A tryptophan on a β-strand was the most distinctive residue of the site, lying among small alanine and threonine side chains and flanked by loops rich in proline and acidic residues. The target was a nucleotidyltransferase family protein from Paenibacillus, possibly a single domain of it, and the binder was a 72-residue helical minibinder.

Target sequence: MTLKLELESVRLLARRLDEAGIGYASGGSGLLYSLGLSEQVHDWDVTTDAPYEQVAAVLCGLPWAASPCGDYPFASSYRLTIADERLPIDVIGQFAIHSGTGICRLPAFVSTDWLGIRMGSPEVWAAAYTLMGRETKAELLLSYLERSGADRDAVQRLLSEPLPEPLRSRLLRLV

Starting binder: SRMARRVNHLAQFLTNFAEQQGISEEQPKAAIRYFKRQLARLADEGATEEQLQFLRDVEERGLKVFEEALAQ

Predicted complex (target, then binder):
């Protein structure tokens, strides 16, 4: 794969989180890119289940600030941005999205290492994109999982959340 | 609107960053380069002149904060 991304800030963040023992997983368009499903990456999304204070502590010396968590349907506990002119990073803490019947929590599961970066669960991000109403990106991941097989544990964890019925049914068919 | 939320998120980033105040000269420079790049992107994607002027005013205030911090 010919790399078209400036990953210096992402790798620095990854190294600092790893050195601190802080679990994280990269998602969003970066995940799609790593799977060969998209070439459009304008920013890098990282999720973590760690508390804000732990994450902020590893950002010393970096140009970062807390950001708004996002309007409905986002329900995450915190968000921060690491400024990078070429590839800015959003860190999303306790990632969660409203489903209309409740709040779906979306764990920072690691699926693989890609170029020294922990990459998130395609199952979690298929659900996230569906809940965001990003159907094209959701379908890229769902189709990928149909071809490649889904992680049964990841699907079971998602099924414990208040998912909309179409999403629940689609995830059940993967296992 | 989604554009209005993006404008406010960018403004909030620089405002929050300026309140933290960088320890080194390089952090404010990196934050400003990021801000300028995002401002240009929002302009390309249809932000109104009023929204762009709002962001320029935010940038000006942030720069004053950084200049005052470096003068000390």
């Amino acid at each position: 794969m010919t790399l078209k991304l400036e990953l210096e800030s992402v790798r620095l963040l990854a190294r600092r989180l790893d050195e601190a023992g802080i679990g994280y997983a990269s998602g969003g368009s970066g995940l799609l890119y790593s799977l060969g499903l998209s070439e459009q990456v304008h920013d890098w999304d990282v999720t973590t289940d760690a508390p804000y204070e732990q994450v902020a502590a590893v950002l010393c010396g970096l140009p970062w600030a807390a950001s708004p968590c996002g309007d409905y349907p986002f329900a995450s506990s915190y968000r921060l941005t690491i400024a990078d002119e070429r590839l800015p990073i959003d860190v999303i803490g306790q990632f969660a999205i409203h489903s209309g019947t409740g709040i779906c929590r979306l764990p920072a599961f690691v699926s693989t290492d890609w170029l020294g970066i922990r990459m998130g669960s395609p199952e979690v991000w298929a659900a996230a994109y569906t809940l965001m109403g990003r159907e094209t990106k959701a379908e890229l991941l769902l189709s990928y999982l149909e071809r490649s097989g889904a992680d049964r544990d990841a699907v079971q964890r998602l099924l414990s959340e208040p998912l909309p019925e179409p999403l629940r049914s689609r995830l059940l068919r993967l296992v | 609107s989604r554009m209005a939320r993006r404008v406010n998120h960018l403004a909030q980033f620089l405002t929050n960053f300026a309140e933290q105040q960088g320890i080194s000269e390089e952090q404010p420079k990196a934050a400003i380069r990021y801000f300028k790049r995002q401002l240009a992107r929002l302009a390309d994607e249809g932000a109104t002149e009023e929204q762009l002027q709002f962001l320029r005013d935010v940038e000006e205030r942030g720069l004053k904060v950084f200049e005052e911090a470096l003068a000390q």

Nothing was measured experimentally; all structures and effects on binding were computational predictions.

At the start, the binder's first helix laid F13 against target W64, A65, T81 and A83, with F17 on target P63, H9 and Q12 on target P68, and N16 hydrogen-bonded to the target's A66 backbone. Its second helix set Y34 against target T81, A83, D84 and P88, and R33 and R37 against target E85. Each variant was compared with the parent, meaning the best design up to that point.

## Variant 1: F17L

F17L, in the binder's first helix, gave a poorer predicted binder. The phenylalanine had rested on target P63, whereas the leucine left that proline and only grazed W64 and A65. Aromatic faces sit well against proline rings, and the shorter, branched side chain probably could not offer the same surface.

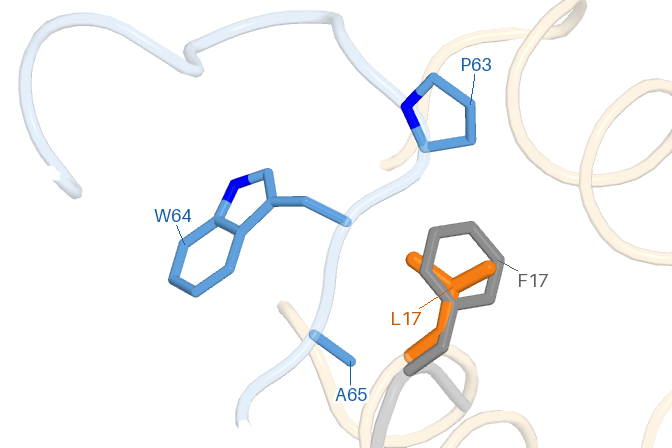
F17L is shown near target P63, W64 and A65, with the old side chain gray, the new one orange and target residues blue. Here and below, any dashes link polar atoms that lie close in one sampled model; the discussion ignores those that don't recur across predictions.

## Variant 2: Y34A

Y34A, in the second helix, was predicted to diminish binding severely. The tyrosine had spanned target T81, A83, D84 and P88, and with only a methyl group in its place the binder could not be positioned with confidence. The ring appeared to be a main support for this helix on the target.

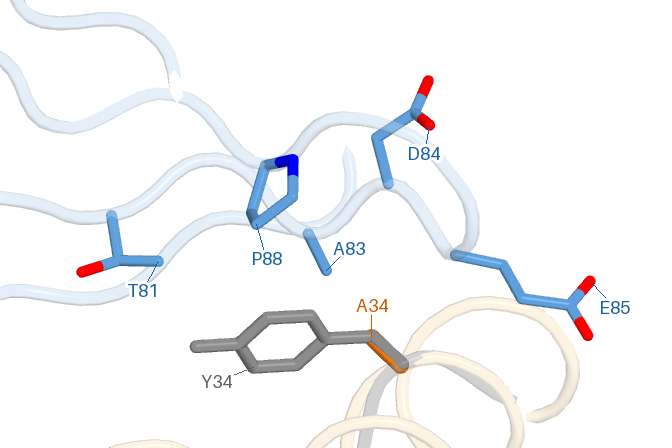
Y34A is shown with the variant laid onto the parent's pose, beside target T81, A83, D84, E85 and P88.

## Variant 3: R5H/R33F

The double mutant R5H/R33F was far inferior by the score. Binder R5 and R33 had formed salt bridges with target D71 and E85, respectively. The histidine lay against G70 instead, and the phenylalanine hardly reached E85. Binder Y34 also lost its contact with D84, although H9 gained hydrogen bonds to target S67 and T81. Removing positive charge opposite acidic loops was a plausible cause, but the effect could not be assigned to either mutation.

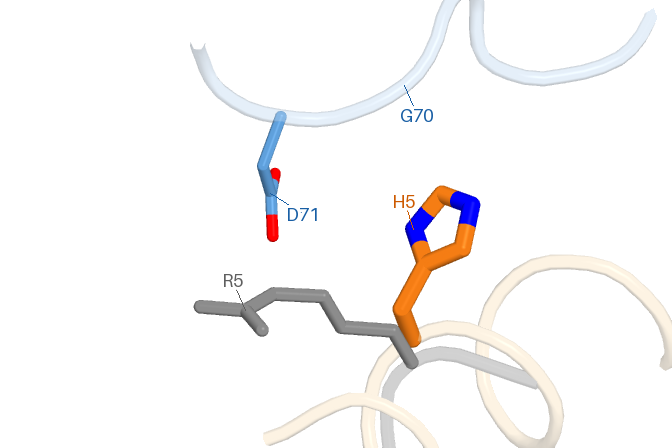
R5H is shown with target G70 and D71.

## Variant 4: R37H

R37H, in the second helix, was predicted to be harmless, and the parent was retained. Like the arginine, the histidine lay against target E85, and it added a hydrogen bond to that residue's backbone. Meanwhile binder R33 lost its salt bridge to E85, and binder R2 was no longer near the like charge of target R134. These gains and losses may have cancelled.

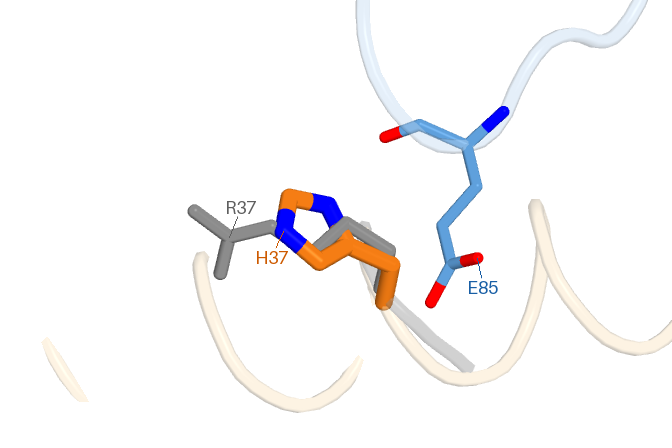
R37H is shown with target E85.

## Variant 5: F13M/N16S

With F13M/N16S, both in the first helix, the binder was predicted to bind much more weakly. No reliable pose emerged, so the new side chains had no contacts to interpret. The pair removed both the ring that covered target W64, A65, T81 and A83 and the amide that bonded to the A66 backbone. A flexible methionine and a short serine might each have fitted less well, but they were not tested separately.

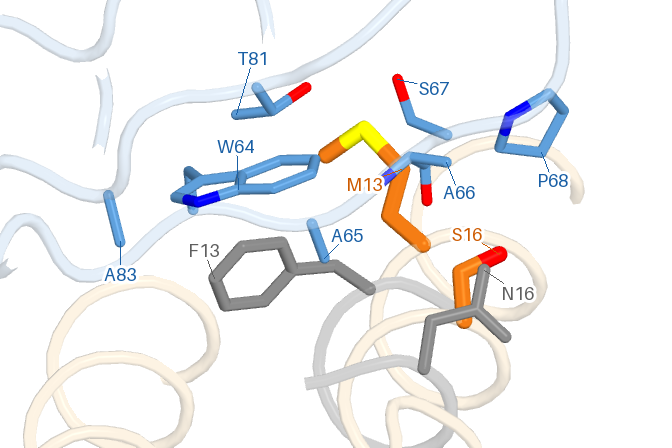
F13M/N16S is shown with target W64, A65, A66, S67, P68, T81 and A83.

## Variant 6: F13W

F13W was predicted to boost binding, and this variant became the parent. The tryptophan kept the phenylalanine's packing against target W64, A65, T81 and A83 and added hydrogen bonding to the backbone at A65 and T81. Binder Y34 gave up its own contact with T81. The small target side chains here presumably left room for a larger ring and access to the main chain, which suited an indole, with its broad face and NH donor.

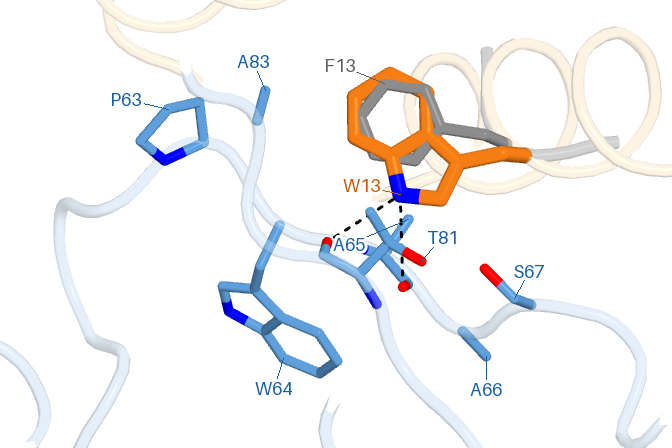
F13W is shown with target P63, W64, A65, A66, S67, T81 and A83.

## Variant 7: R2E

The charge reversal R2E left predicted binding essentially unchanged and was not kept. Binder R2, at the beginning of the first helix, had been near target R134 in the starting design, so an acid might have seemed attractive. In the current parent, however, the arginine made no persistent contact with the target, and neither did the glutamate that replaced it.

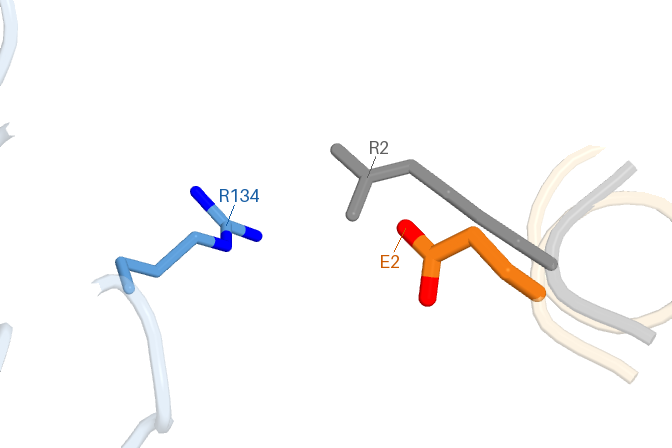
R2E is shown with target R134.

## Variant 8: Q20K/A30I

Q20K/A30I was predicted to bind more tightly, and both mutations joined W13 in the new parent. In the binder's loop, Q20 had hydrogen-bonded to the target's W64 backbone and rested on A65; the lysine kept that bond and lay against W64 itself. In the second helix, A30 had touched only target P63, while the isoleucine reached A83 as well. Binder Q27 lost its contacts with target G61 and L62. Better nonpolar packing could have explained the gain, but neither mutation was isolated.

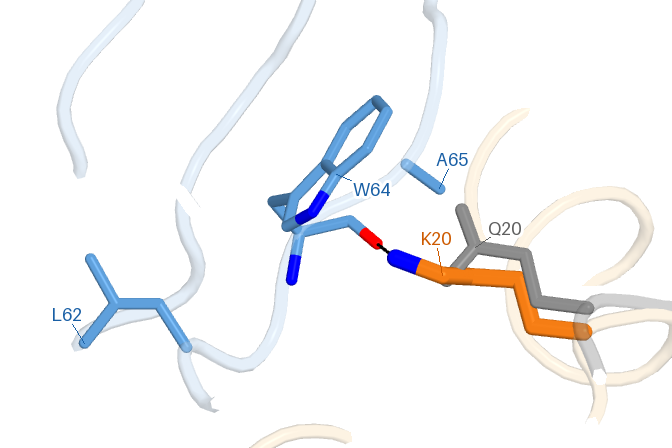
Q20K is shown with target L62, W64 and A65.

## Variant 9: R41F

R41F, farther along the second helix, was about level with the parent by the score and was set aside. The arginine had leaned on target H42, which the phenylalanine only brushed. Elsewhere, binder R5 recovered its salt bridge with D71, and Q27 its contact with L62. The H42 contact seemed to contribute little.

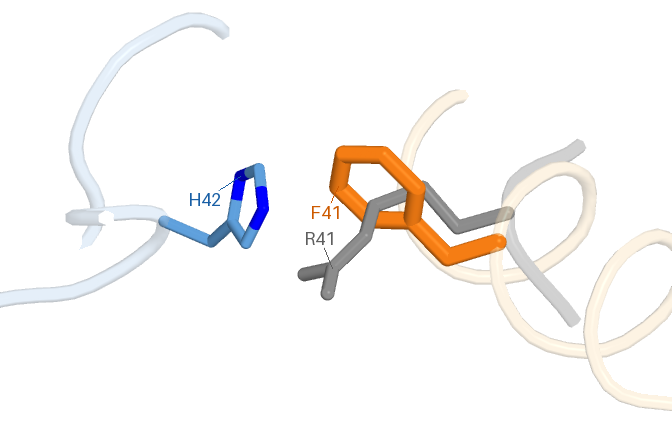
R41F is shown with target H42.

## Variant 10: W13I

W13I made a much poorer predicted binder. The tryptophan's packing on target W64, A65, T81 and A83 disappeared along with its backbone hydrogen bonding, and the isoleucine touched S67 instead. Binder Y34 also lost D84. Gains elsewhere, including the salt bridge from binder R5 to D71 and a hydrogen bond from Q27 to the L62 backbone, did not compensate. Hydrophobicity alone was evidently insufficient, probably because a compact, β-branched side chain could not cover this patch.

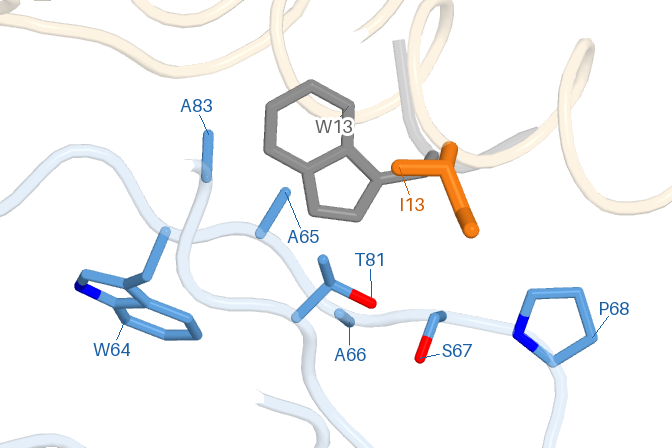
W13I is shown with target W64, A65, A66, S67, P68, T81 and A83.

## Variant 11: R41N

R41N was predicted to be neutral, so the parent stood. The short asparagine lost the arginine's contact with target H42 and found no lasting alternative, while binder Q27 again touched L62. Since both an aromatic and a small polar residue had been tolerated, position 41 looked peripheral.

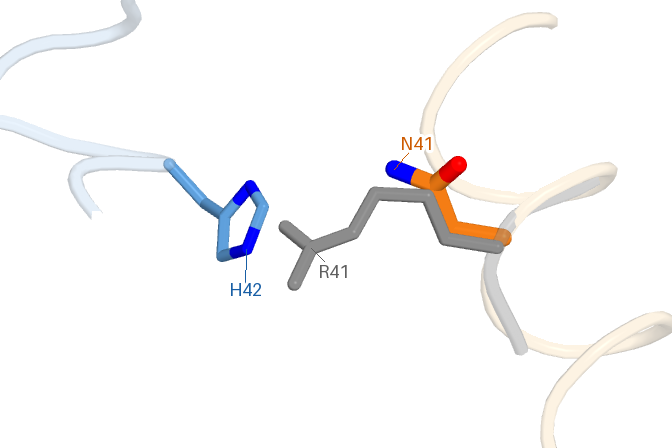
R41N is shown with target H42.

## Variant 12: Y34F

Y34F was predicted to bind about as tightly as the parent and was not carried forward. The phenylalanine sat against target A83, D84 and P88 just as the tyrosine had, and the R5 salt bridge to target D71 and the Q27 contact with target L62 reappeared. Set beside the alanine result, this suggested that the ring mattered and the hydroxyl was dispensable.

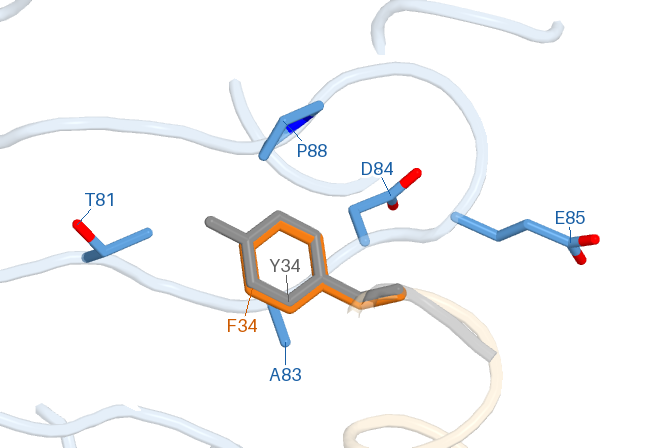
Y34F is shown with target T81, A83, D84, E85 and P88.

## Variant 13: W13E

W13E was predicted to be very harmful, and it yielded no dependable model of the complex. In the parent, the indole had covered target W64, A65, T81 and A83 and bonded to the backbone. A glutamate would have offered much less nonpolar surface, and burying its charge against that patch would probably have been costly.

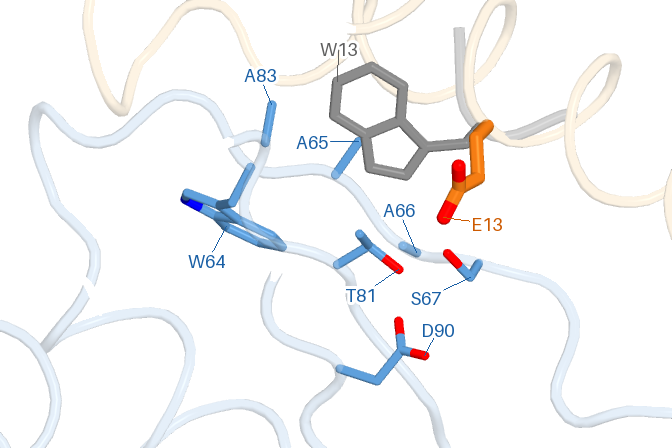
W13E is shown with the variant laid onto the parent's pose, beside target W64, A65, A66, S67, T81, A83 and D90.

## Variant 14: Q27G

Q27G made no appreciable difference to predicted binding, and the parent was kept. In the second helix, the glutamine had rested on target P63, which the glycine scarcely touched, while binder K20 picked up a contact with A65. The side chain may have been redundant because binder F17 and I30 also covered that proline.

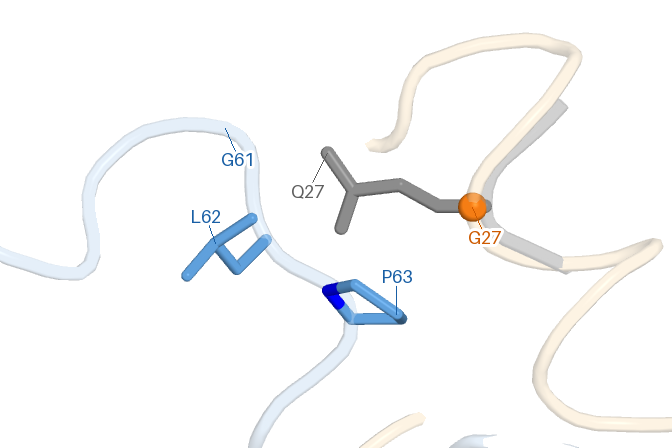
Q27G is shown with target G61, L62 and P63.

## Variant 15: Y34M

Y34M was predicted to bind far more weakly. The methionine still reached target A83 and D84 but missed P88, which both tyrosine and phenylalanine had contacted, and binder W13 lost its packing on target W64. A rigid, flat ring seemed necessary to meet the proline, and perhaps also to keep the first helix seated.

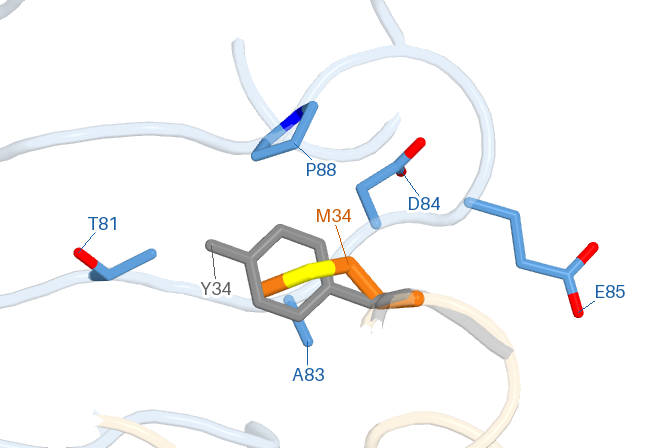
Y34M is shown with target T81, A83, D84, E85 and P88.

## The final design

The best design was variant 8, which carried F13W/Q20K/A30I. It was far superior to the starting design by the score, and its interface was predicted with confidence.

Final binder: SRMARRVNHLAQWLTNFAEKQGISEEQPKIAIRYFKRQLARLADEGATEEQLQFLRDVEERGLKVFEEALAQ

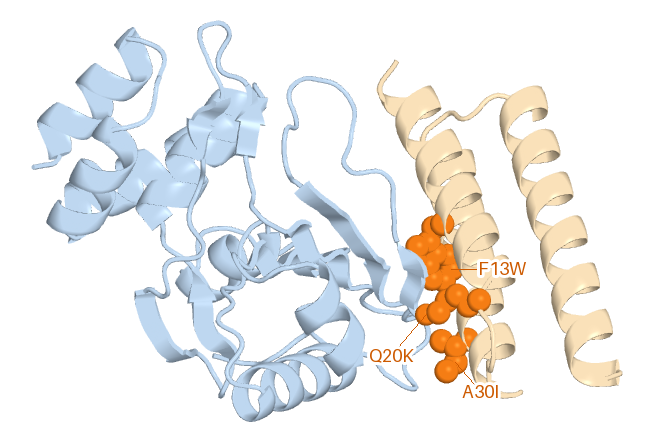
The final complex is shown with the target pale blue, the binder pale orange and the side chains that differ from the start as orange spheres.

## What the target wanted

The predictions favored aromatic side chains at three binder positions. At 13, facing target W64, A65, T81 and A83, tryptophan surpassed phenylalanine, apparently by adding backbone hydrogen bonding to the packing. At 34, facing target A83, D84 and P88, tyrosine and phenylalanine served about equally. At 17, phenylalanine on target P63 was preferred to leucine.

Around this core, the models favored binder K20 against target W64 together with I30 over target P63 and A83, though only as a pair. Binder N16, bonded to the target backbone, and R5 and R33, opposite the acidic loops, seemed prudent to keep, but they were changed only in double mutants. Positions 2, 27, 37 and 41 tolerated the substitutions tried, with no predicted gain. The changes to avoid were those that traded one of the aromatic rings for a small, aliphatic or charged side chain, above all at 13 and 34.